User: My target is a YVTN family beta-propeller repeat-containing protein from Methylobacterium: MTNFVGDKITLVDTATDKPTGEIAGFDKLRAISVTKDGKTIYAANSGRDAIRVVDVPEGKVVAEIPVGKDPYGAALTSDGKFVYSGNLKDNTLSVIDISTRKVVATVTGLNEPRKAIVFSPDGTKTYALNRDLSVAVVDRASNAVVSLMKP

My starting nanobody is: EVQLVESGGGLVQPGGSLRLSCAASGRIFNLLAMGWYRQAPGKGRELVAGIVVADDETGYADSVKGRFTISRDNAKNTLYLQMNSLRPEDTAVYYCAFLIIPPDKPITRESYYWGQGTLVTVSS

Computed backbone of the complex, before any changes:
């Protein structure tokens, strides 16, 4: 089990509820996602304009993936193949291929995307919540905003 | 099913304060966001303040920053707006909105739930 407080990630043994490790050295840590097997963390490190990759068994950062400015979100797709990061100051989403650890697409047309990034049940759409509480509907196949849903 | 009811509006002098409440009824399951909007006569509806629930981050329109505070009570499913240092340009009907997503459904415009509004009048 993992969580973060401030700029640190705490690893917790779920059987004992006791900390087993701590990973520091983040600069404005905004969000994390954890793989289903619990072995990898993707962390939005907005102060470094990057998604950092943590190897949980090793307890350390093993990769840093440059994205856009001020990343807030780090949402892992349900199929475990991609991570989406909302870049607040660039008004973009970065789409990261997990297997290569590289940004494979940059989606434009966001409006200060916040931490909340969710996926449609059929896996074809990404929903990104903007600061004004509008929702950008992104088509995953084209990596384009196909609708901006305003309240 | 889900219904939102605003209260707390009224007439107040410039410099005064009001506290708006938005009580939610019905079953709320995937709450993504909550916000206060306002609409002055002859103008479009604008976001005043919002909360992104997953990370409990708040945001404010520039015109109200430092004067208004959005907050919530999760136990009561209630959203609040504390409005201080009120100005005549804050006069509007204020609406609360919740973005709620049922499981296994896409987000649509029906995912936004609205109250009926509460009038705030700031006049000397």
């Amino acid at each position: 089990m993992t969580n973060f407080v401030g700029d640190k990630i705490t690893l917790v043994d779920t059987a004992t509820d006791k900390p087993t490790g701590e990973i520091a050295g983040f600069d404005k840590l905004r969000a994390i996602s954890v793989t289903k097997d619990g072995k990898t963390i993707y962390a939005a490190n907005s102060g470094r304009d990057a998604i950092r990759v943590v190897d949980v068994p090793e307890g350390k950062v093993v990769a840093e993936i440059p994205v856009g400015k001020d990343p807030y979100g780090a949402a892992l797709t349900s199929d475990g193949k991609f991570v989406y990061s909302g870049n607040l100051k660039d008004n973009t989403l970065s789409v990261i291929d997990i297997s290569t650890r590289k940004v494979v697409a940059t989606v434009t047309g966001l409006n200060e995307p916040r931490k909340a990034i969710v996926f449609s049940p059929d896996g074809t759409k990404t929903y990104a919540l903007n600061r004004d509480l509008s929702v950008a509907v992104v088509d995953r196949a084209s990596n384009a905003v196909v609708s901006l849903m305003k309240p | 099913e889900v219904q939102l009811v605003e209260s707390g509006g009224g007439l107040v002098q410039p410099g005064g304060s009001l506290r708006l409440s938005c009580a939610a009824s019905g079953r709320i399951f995937n709450l993504l966001a909550m916000g206060w909007y306002r609409q002055a006569p002859g103008k479009g509806r604008e976001l005043v303040a919002g909360i992104v629930v997953a990370d409990d981050e708040t945001g404010y329109a520039d015109s109200v920053k430092g004067r208004f505070t959005i907050s919530r009570d999760n136990a009561k499913n209630t959203l609040y707006l504390q409005m201080n240092s009120l100005r005549p340009e804050d006069t509007a009907v204020y609406y609360c909105a919740f973005l709620i997503i049922p499981p296994d459904k896409p987000i649509t415009r029906e995912s936004y739930y609205w109250g009926q509004g509460t009038l705030v009048t700031v006049s000397s």

How does it sit?

Model: With each chain numbered sequentially, binder Ala33 and Leu47 rest against target Leu133. CDR2 faces target Arg114 and Lys115, while CDR3 covers target Tyr127 and the segment from Met149 to Pro151. Every structure and binding outcome here is computed rather than measured.

User: What about Asp55→Glu, Ile107→Glu and Tyr112→Thr together?

Model: CDR2's Asp55 contacts target Lys115. In CDR3, Ile107 lies against target Tyr127 and Met149, and Tyr112 hydrogen-bonds to the target backbone. This variant ranks far worse. No reliable pose emerges, and no single change can be blamed.

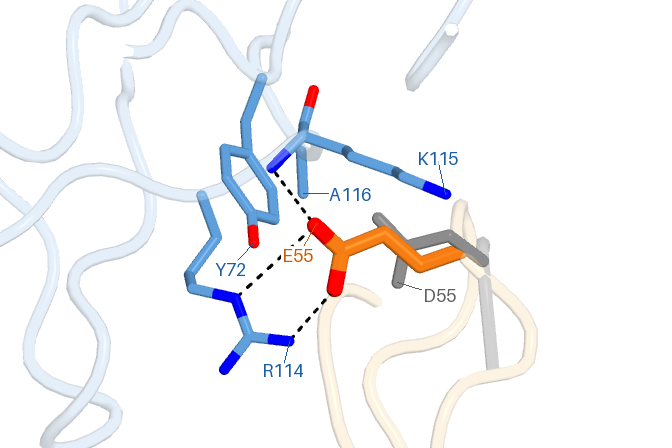
Asp55→Glu near target Arg114 and Lys115, with the old side chain gray, the new one orange and target residues blue. Only one of the repeated predictions is pictured each time, with dashes for its possible hydrogen bonds; the text follows the consensus of the predictions, so the two can differ.

User: And Leu99→Ile?

Model: This CDR3 leucine grazes target Leu129 and Val135. The change is predicted to diminish binding. Isoleucine brushes target Leu133 and Val135, while binder Ala33 loses its Leu133 contact, so branching nearer the backbone may disturb neighboring packing.

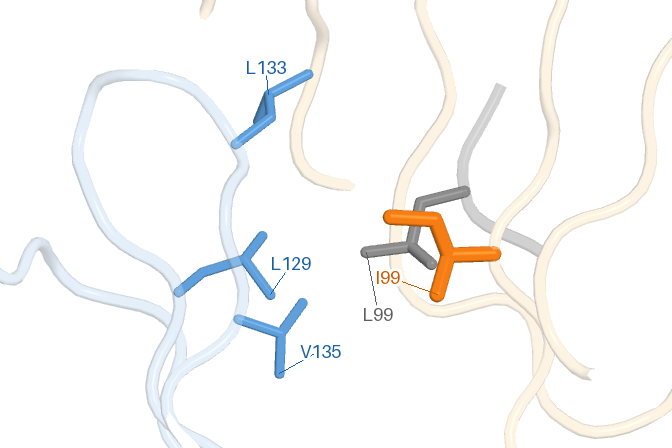
Leu99→Ile with target Leu129, Leu133 and Val135.

User: How about Gly35→Asp, Glu57→Gly and Ile107→Val?

Model: CDR1's Gly35 just reaches target Leu133, CDR2's Glu57 forms a salt bridge with target Arg114, and Ile107 meets target Tyr127 and Met149. The result is a far poorer predicted binder, with no dependable pose to separate the effects.

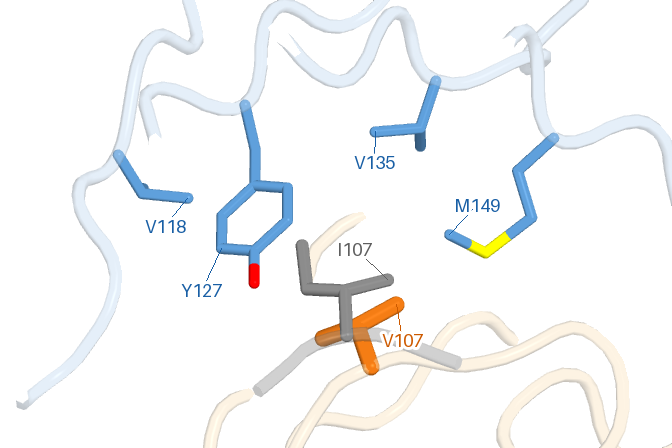
Ile107→Val, laid onto the earlier design's pose, with target Tyr127 and Met149.

User: Asp55→Asn, Glu57→Ile and Tyr112→Arg?

Model: The two acids face target Lys115 and Arg114, and the tyrosine rests on target Met149 and Pro151. Predicted binding diminishes sharply, and the binder's placement is uncertain. Removing acids opposite a positive patch could contribute, as could losing the ring.

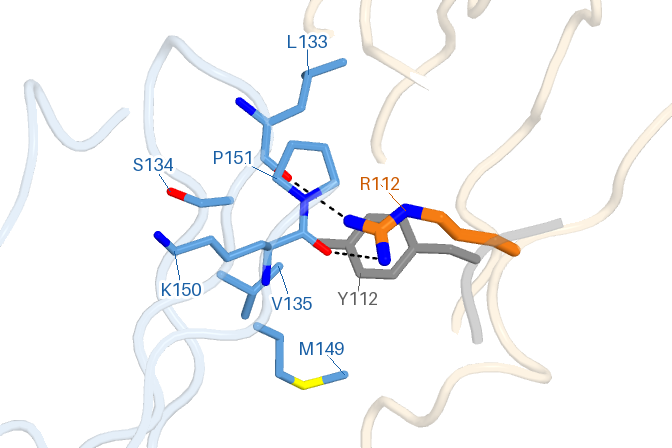
Tyr112→Arg with target Leu133, Met149 and Pro151.

User: What does Gly35→Pro do?

Model: The glycine only skims target Leu133. This variant ranks worse. Proline does pack against that leucine, but binder Tyr112 loses its packing on target Met149. Proline's rigid backbone may cost more than the added contact offers.

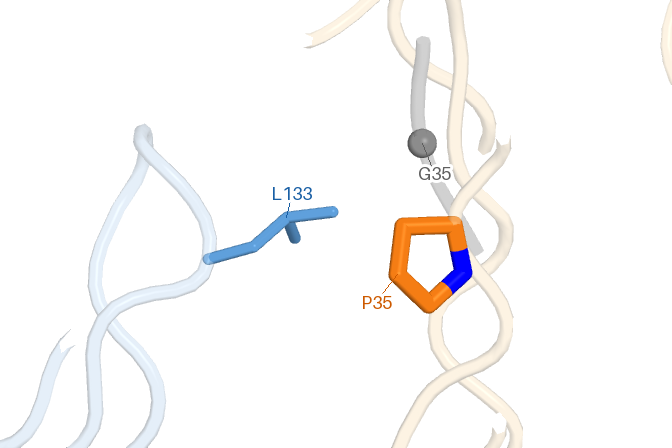
Gly35→Pro beside target Leu133.

User: And Ile107→Lys?

Model: Isoleucine sits on target Tyr127 and Met149. The change is predicted to diminish binding greatly. Lysine finds no lasting contact and the pose shifts, though binder Asp55 gains a salt bridge to target Lys115. A charge probably suits the hydrophobic patch poorly.

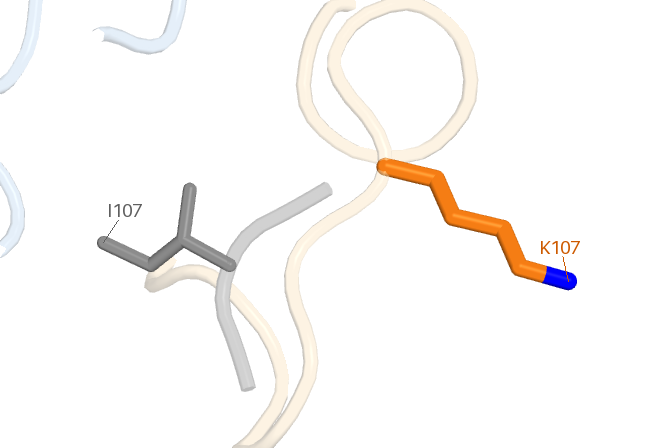
Ile107→Lys, with the old binder laid onto the new pose and no target residue near enough to draw.

User: Asp104→Ser?

Model: This CDR3 aspartate lightly touches target Pro121. The ranking is essentially unchanged, so the change is not kept. Serine makes the same glancing contact, suggesting the charge matters little.

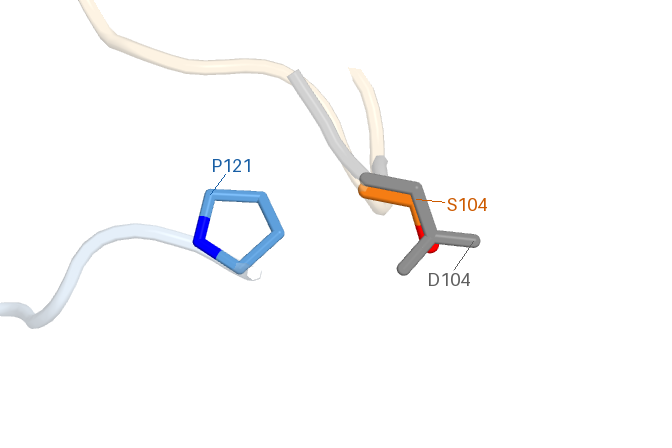
Asp104→Ser beside target Pro121.

User: What about Tyr112→Val?

Model: Tyrosine hydrogen-bonds to the backbone of target Leu133 and Met149 and packs against Met149 and Pro151. The variant ranks far worse. Valine keeps the packing but not the hydrogen bonds, and binder Ala33 loses target Leu133. Hydrophobic contact alone seems insufficient here.

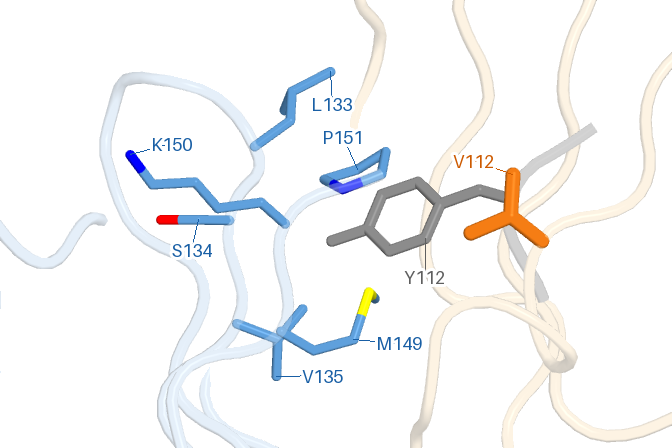
Tyr112→Val with target Leu133, Met149 and Pro151.

User: Lys105→Gly?

Model: Lys105, in CDR3, grazes target Pro121. Glycine gives a poorer predicted binder. It still grazes the proline, while binder Tyr112 stops packing against target Met149. The contacts offer no clear explanation, though glycine may loosen the loop.

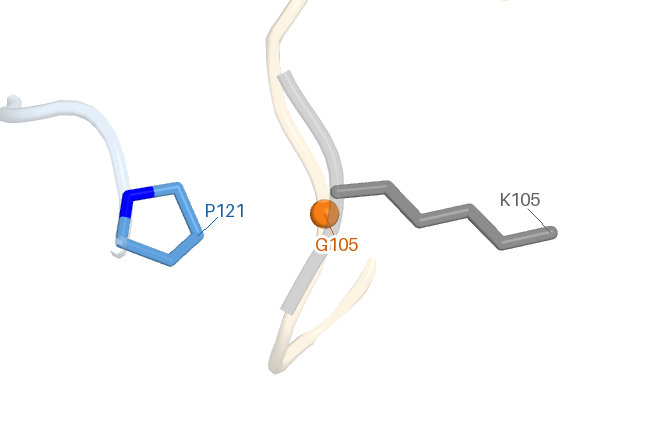
Lys105→Gly beside target Pro121.

User: And Asp104→Phe?

Model: The aspartate has only its faint contact with target Pro121. This variant ranks better and replaces the start as the best design so far. Phenylalanine touches the proline just as faintly, so the contacts don't explain the gain. Binder Tyr112 again loses its packing on target Met149, so that loss alone is unlikely to explain the earlier setbacks.

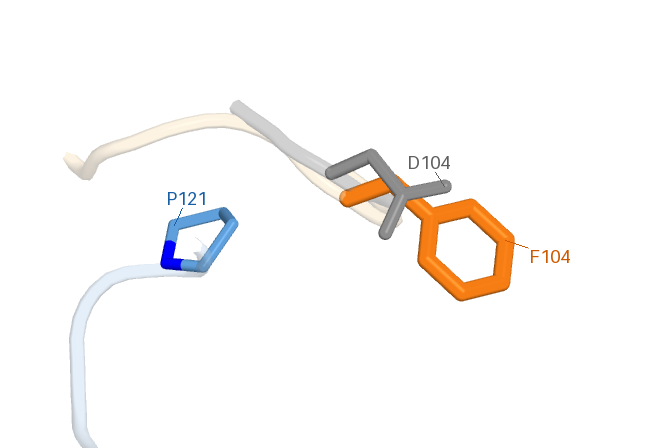
Asp104→Phe beside target Pro121.

User: From there, Leu32→Val, Asp55→Trp and Glu57→Asn?

Model: CDR1's Leu32 brushes target Ala116 and Leu129. Both acids now form salt bridges with target Arg114, and Glu57 also pairs with target Arg131. The combination ranks far worse and has no trustworthy pose. Lost charge pairing is a plausible cause, but the changes aren't isolated.

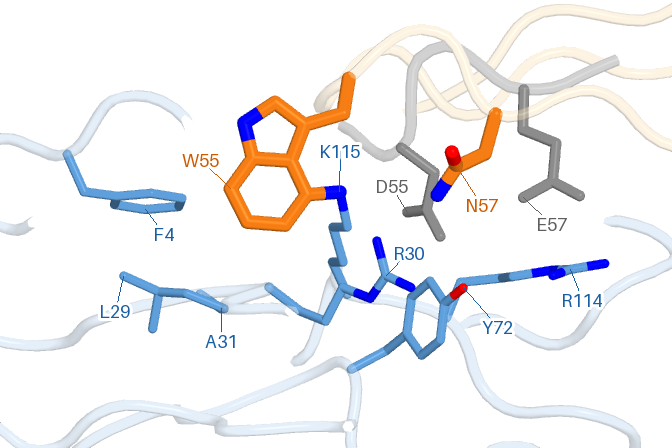
Asp55→Trp and Glu57→Asn with target Tyr72, Arg114 and Lys115.

User: How about Tyr112→Phe?

Model: Tyrosine still bonds to the backbone of target Leu133 and Met149 and rests on Pro151. Removing its hydroxyl is predicted to diminish binding. Phenylalanine packs against target Met149 and Pro151, and binder Ile107 gains target Val135, but the hydrogen bonds vanish. With valine's larger drop, this suggests both ring and hydroxyl matter.

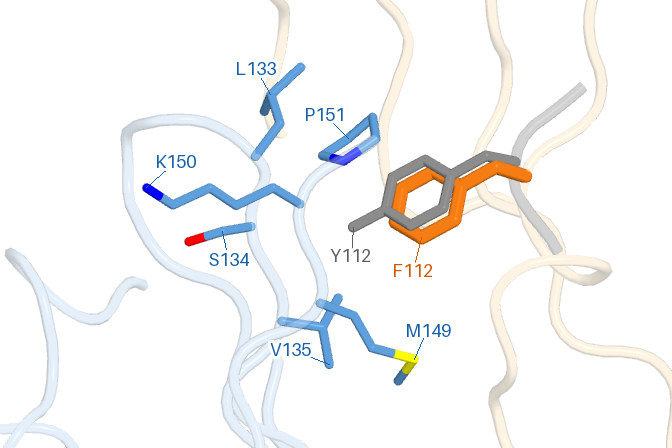
Tyr112→Phe with target Leu133, Met149 and Pro151.

User: Asp55→Glu alone?

Model: Aspartate pairs with target Arg114 and hydrogen-bonds to the backbone of target Lys115. Predicted binding stays about level, and the change is not kept. Glutamate preserves both interactions and reaches target Tyr72, while binder Ile107 gains a backbone hydrogen bond to target Tyr127. Either acid seems to serve.

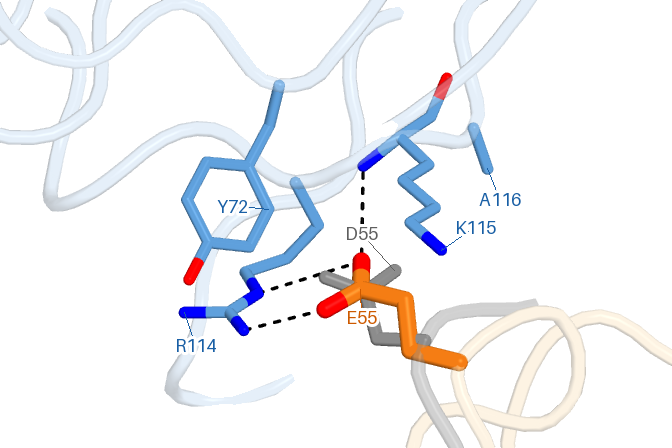
Asp55→Glu with target Tyr72, Arg114 and Lys115.

User: What about Asp55→Glu with Ile101→Ala and Ile107→Leu?

Model: Asp55 holds target Arg114 and Lys115, CDR3's Ile101 contacts target Val118, and Ile107 meets target Tyr127 and Met149. Together the changes are predicted to boost binding, and all three join Phe104 in the best design so far.

Glu55 behaves as before, Ala101 has no stable contact, and Tyr112 packs against target Met149 again. Leu107 keeps isoleucine's partners, adding target Val135 and a backbone hydrogen bond to Tyr127. Since Glu55 alone is neutral, the CDR3 changes probably contribute, though neither can be credited separately.

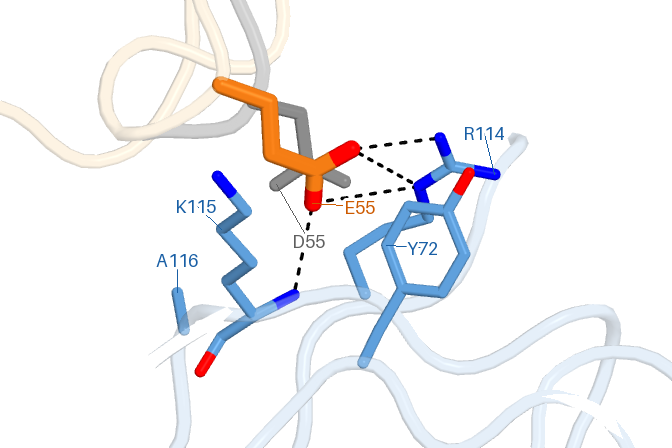
Asp55→Glu near target Tyr72, Arg114 and Lys115.

User: And Val52→Tyr?

Model: This CDR2 valine lies against target Arg114 and Leu129. Tyrosine makes a better predicted binder and is kept. It contacts target Arg114, Arg131 and Leu133 and hydrogen-bonds to the Arg131 backbone. Binder Ala54 now meets target Lys115, while binder Leu107 loses its hydrogen bond. The longer, polar-tipped side chain probably reaches surface that valine cannot.

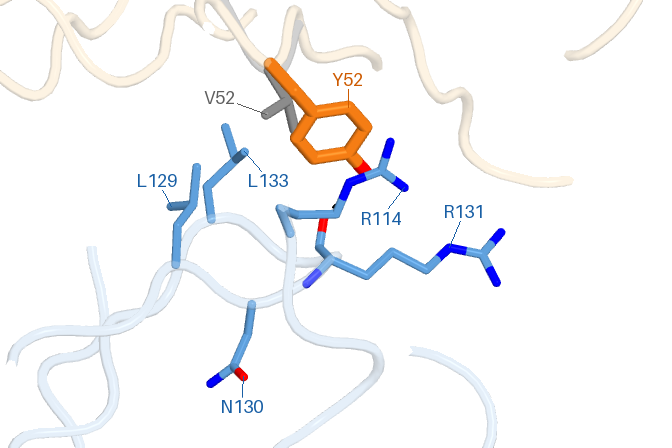
Val52→Tyr with target Arg114, Arg131 and Leu133.

User: Which design is best overall?

Model: The one carrying Val52→Tyr, Asp55→Glu, Ile101→Ala, Asp104→Phe and Ile107→Leu, which ranks far better than the start and has a confidently predicted interface: EVQLVESGGGLVQPGGSLRLSCAASGRIFNLLAMGWYRQAPGKGRELVAGIYVAEDETGYADSVKGRFTISRDNAKNTLYLQMNSLRPEDTAVYYCAFLIAPPFKPLTRESYYWGQGTLVTVSS

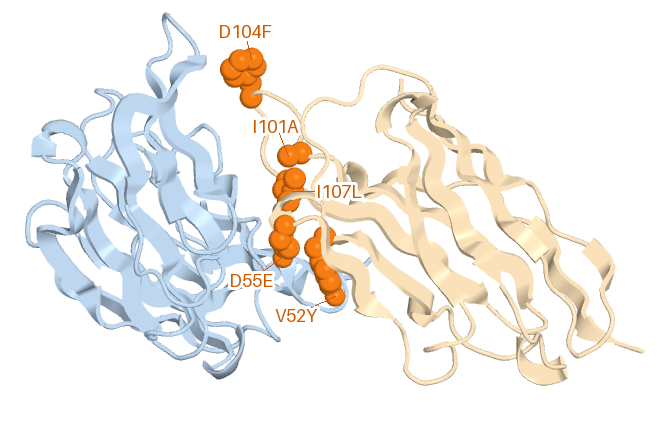
The final complex, with the target pale blue, the binder pale orange and side chains that differ from the start as orange spheres.

User: What does this target want from a binder?

Model: The predictions favor tyrosines at binder positions 52 and 112, combining packing with hydrogen bonds to the target backbone. They favor a hydrophobic side chain such as leucine at 107, against target Tyr127, Val135 and Met149. Acids at 55 and 57 appear to suit target Arg114, although they are only ever removed alongside other changes. Phenylalanine at 104 helps for unclear reasons.

They disfavor a charge at 107, replacing Tyr112 even with phenylalanine, and introducing proline at 35, isoleucine at 99 or glycine at 105.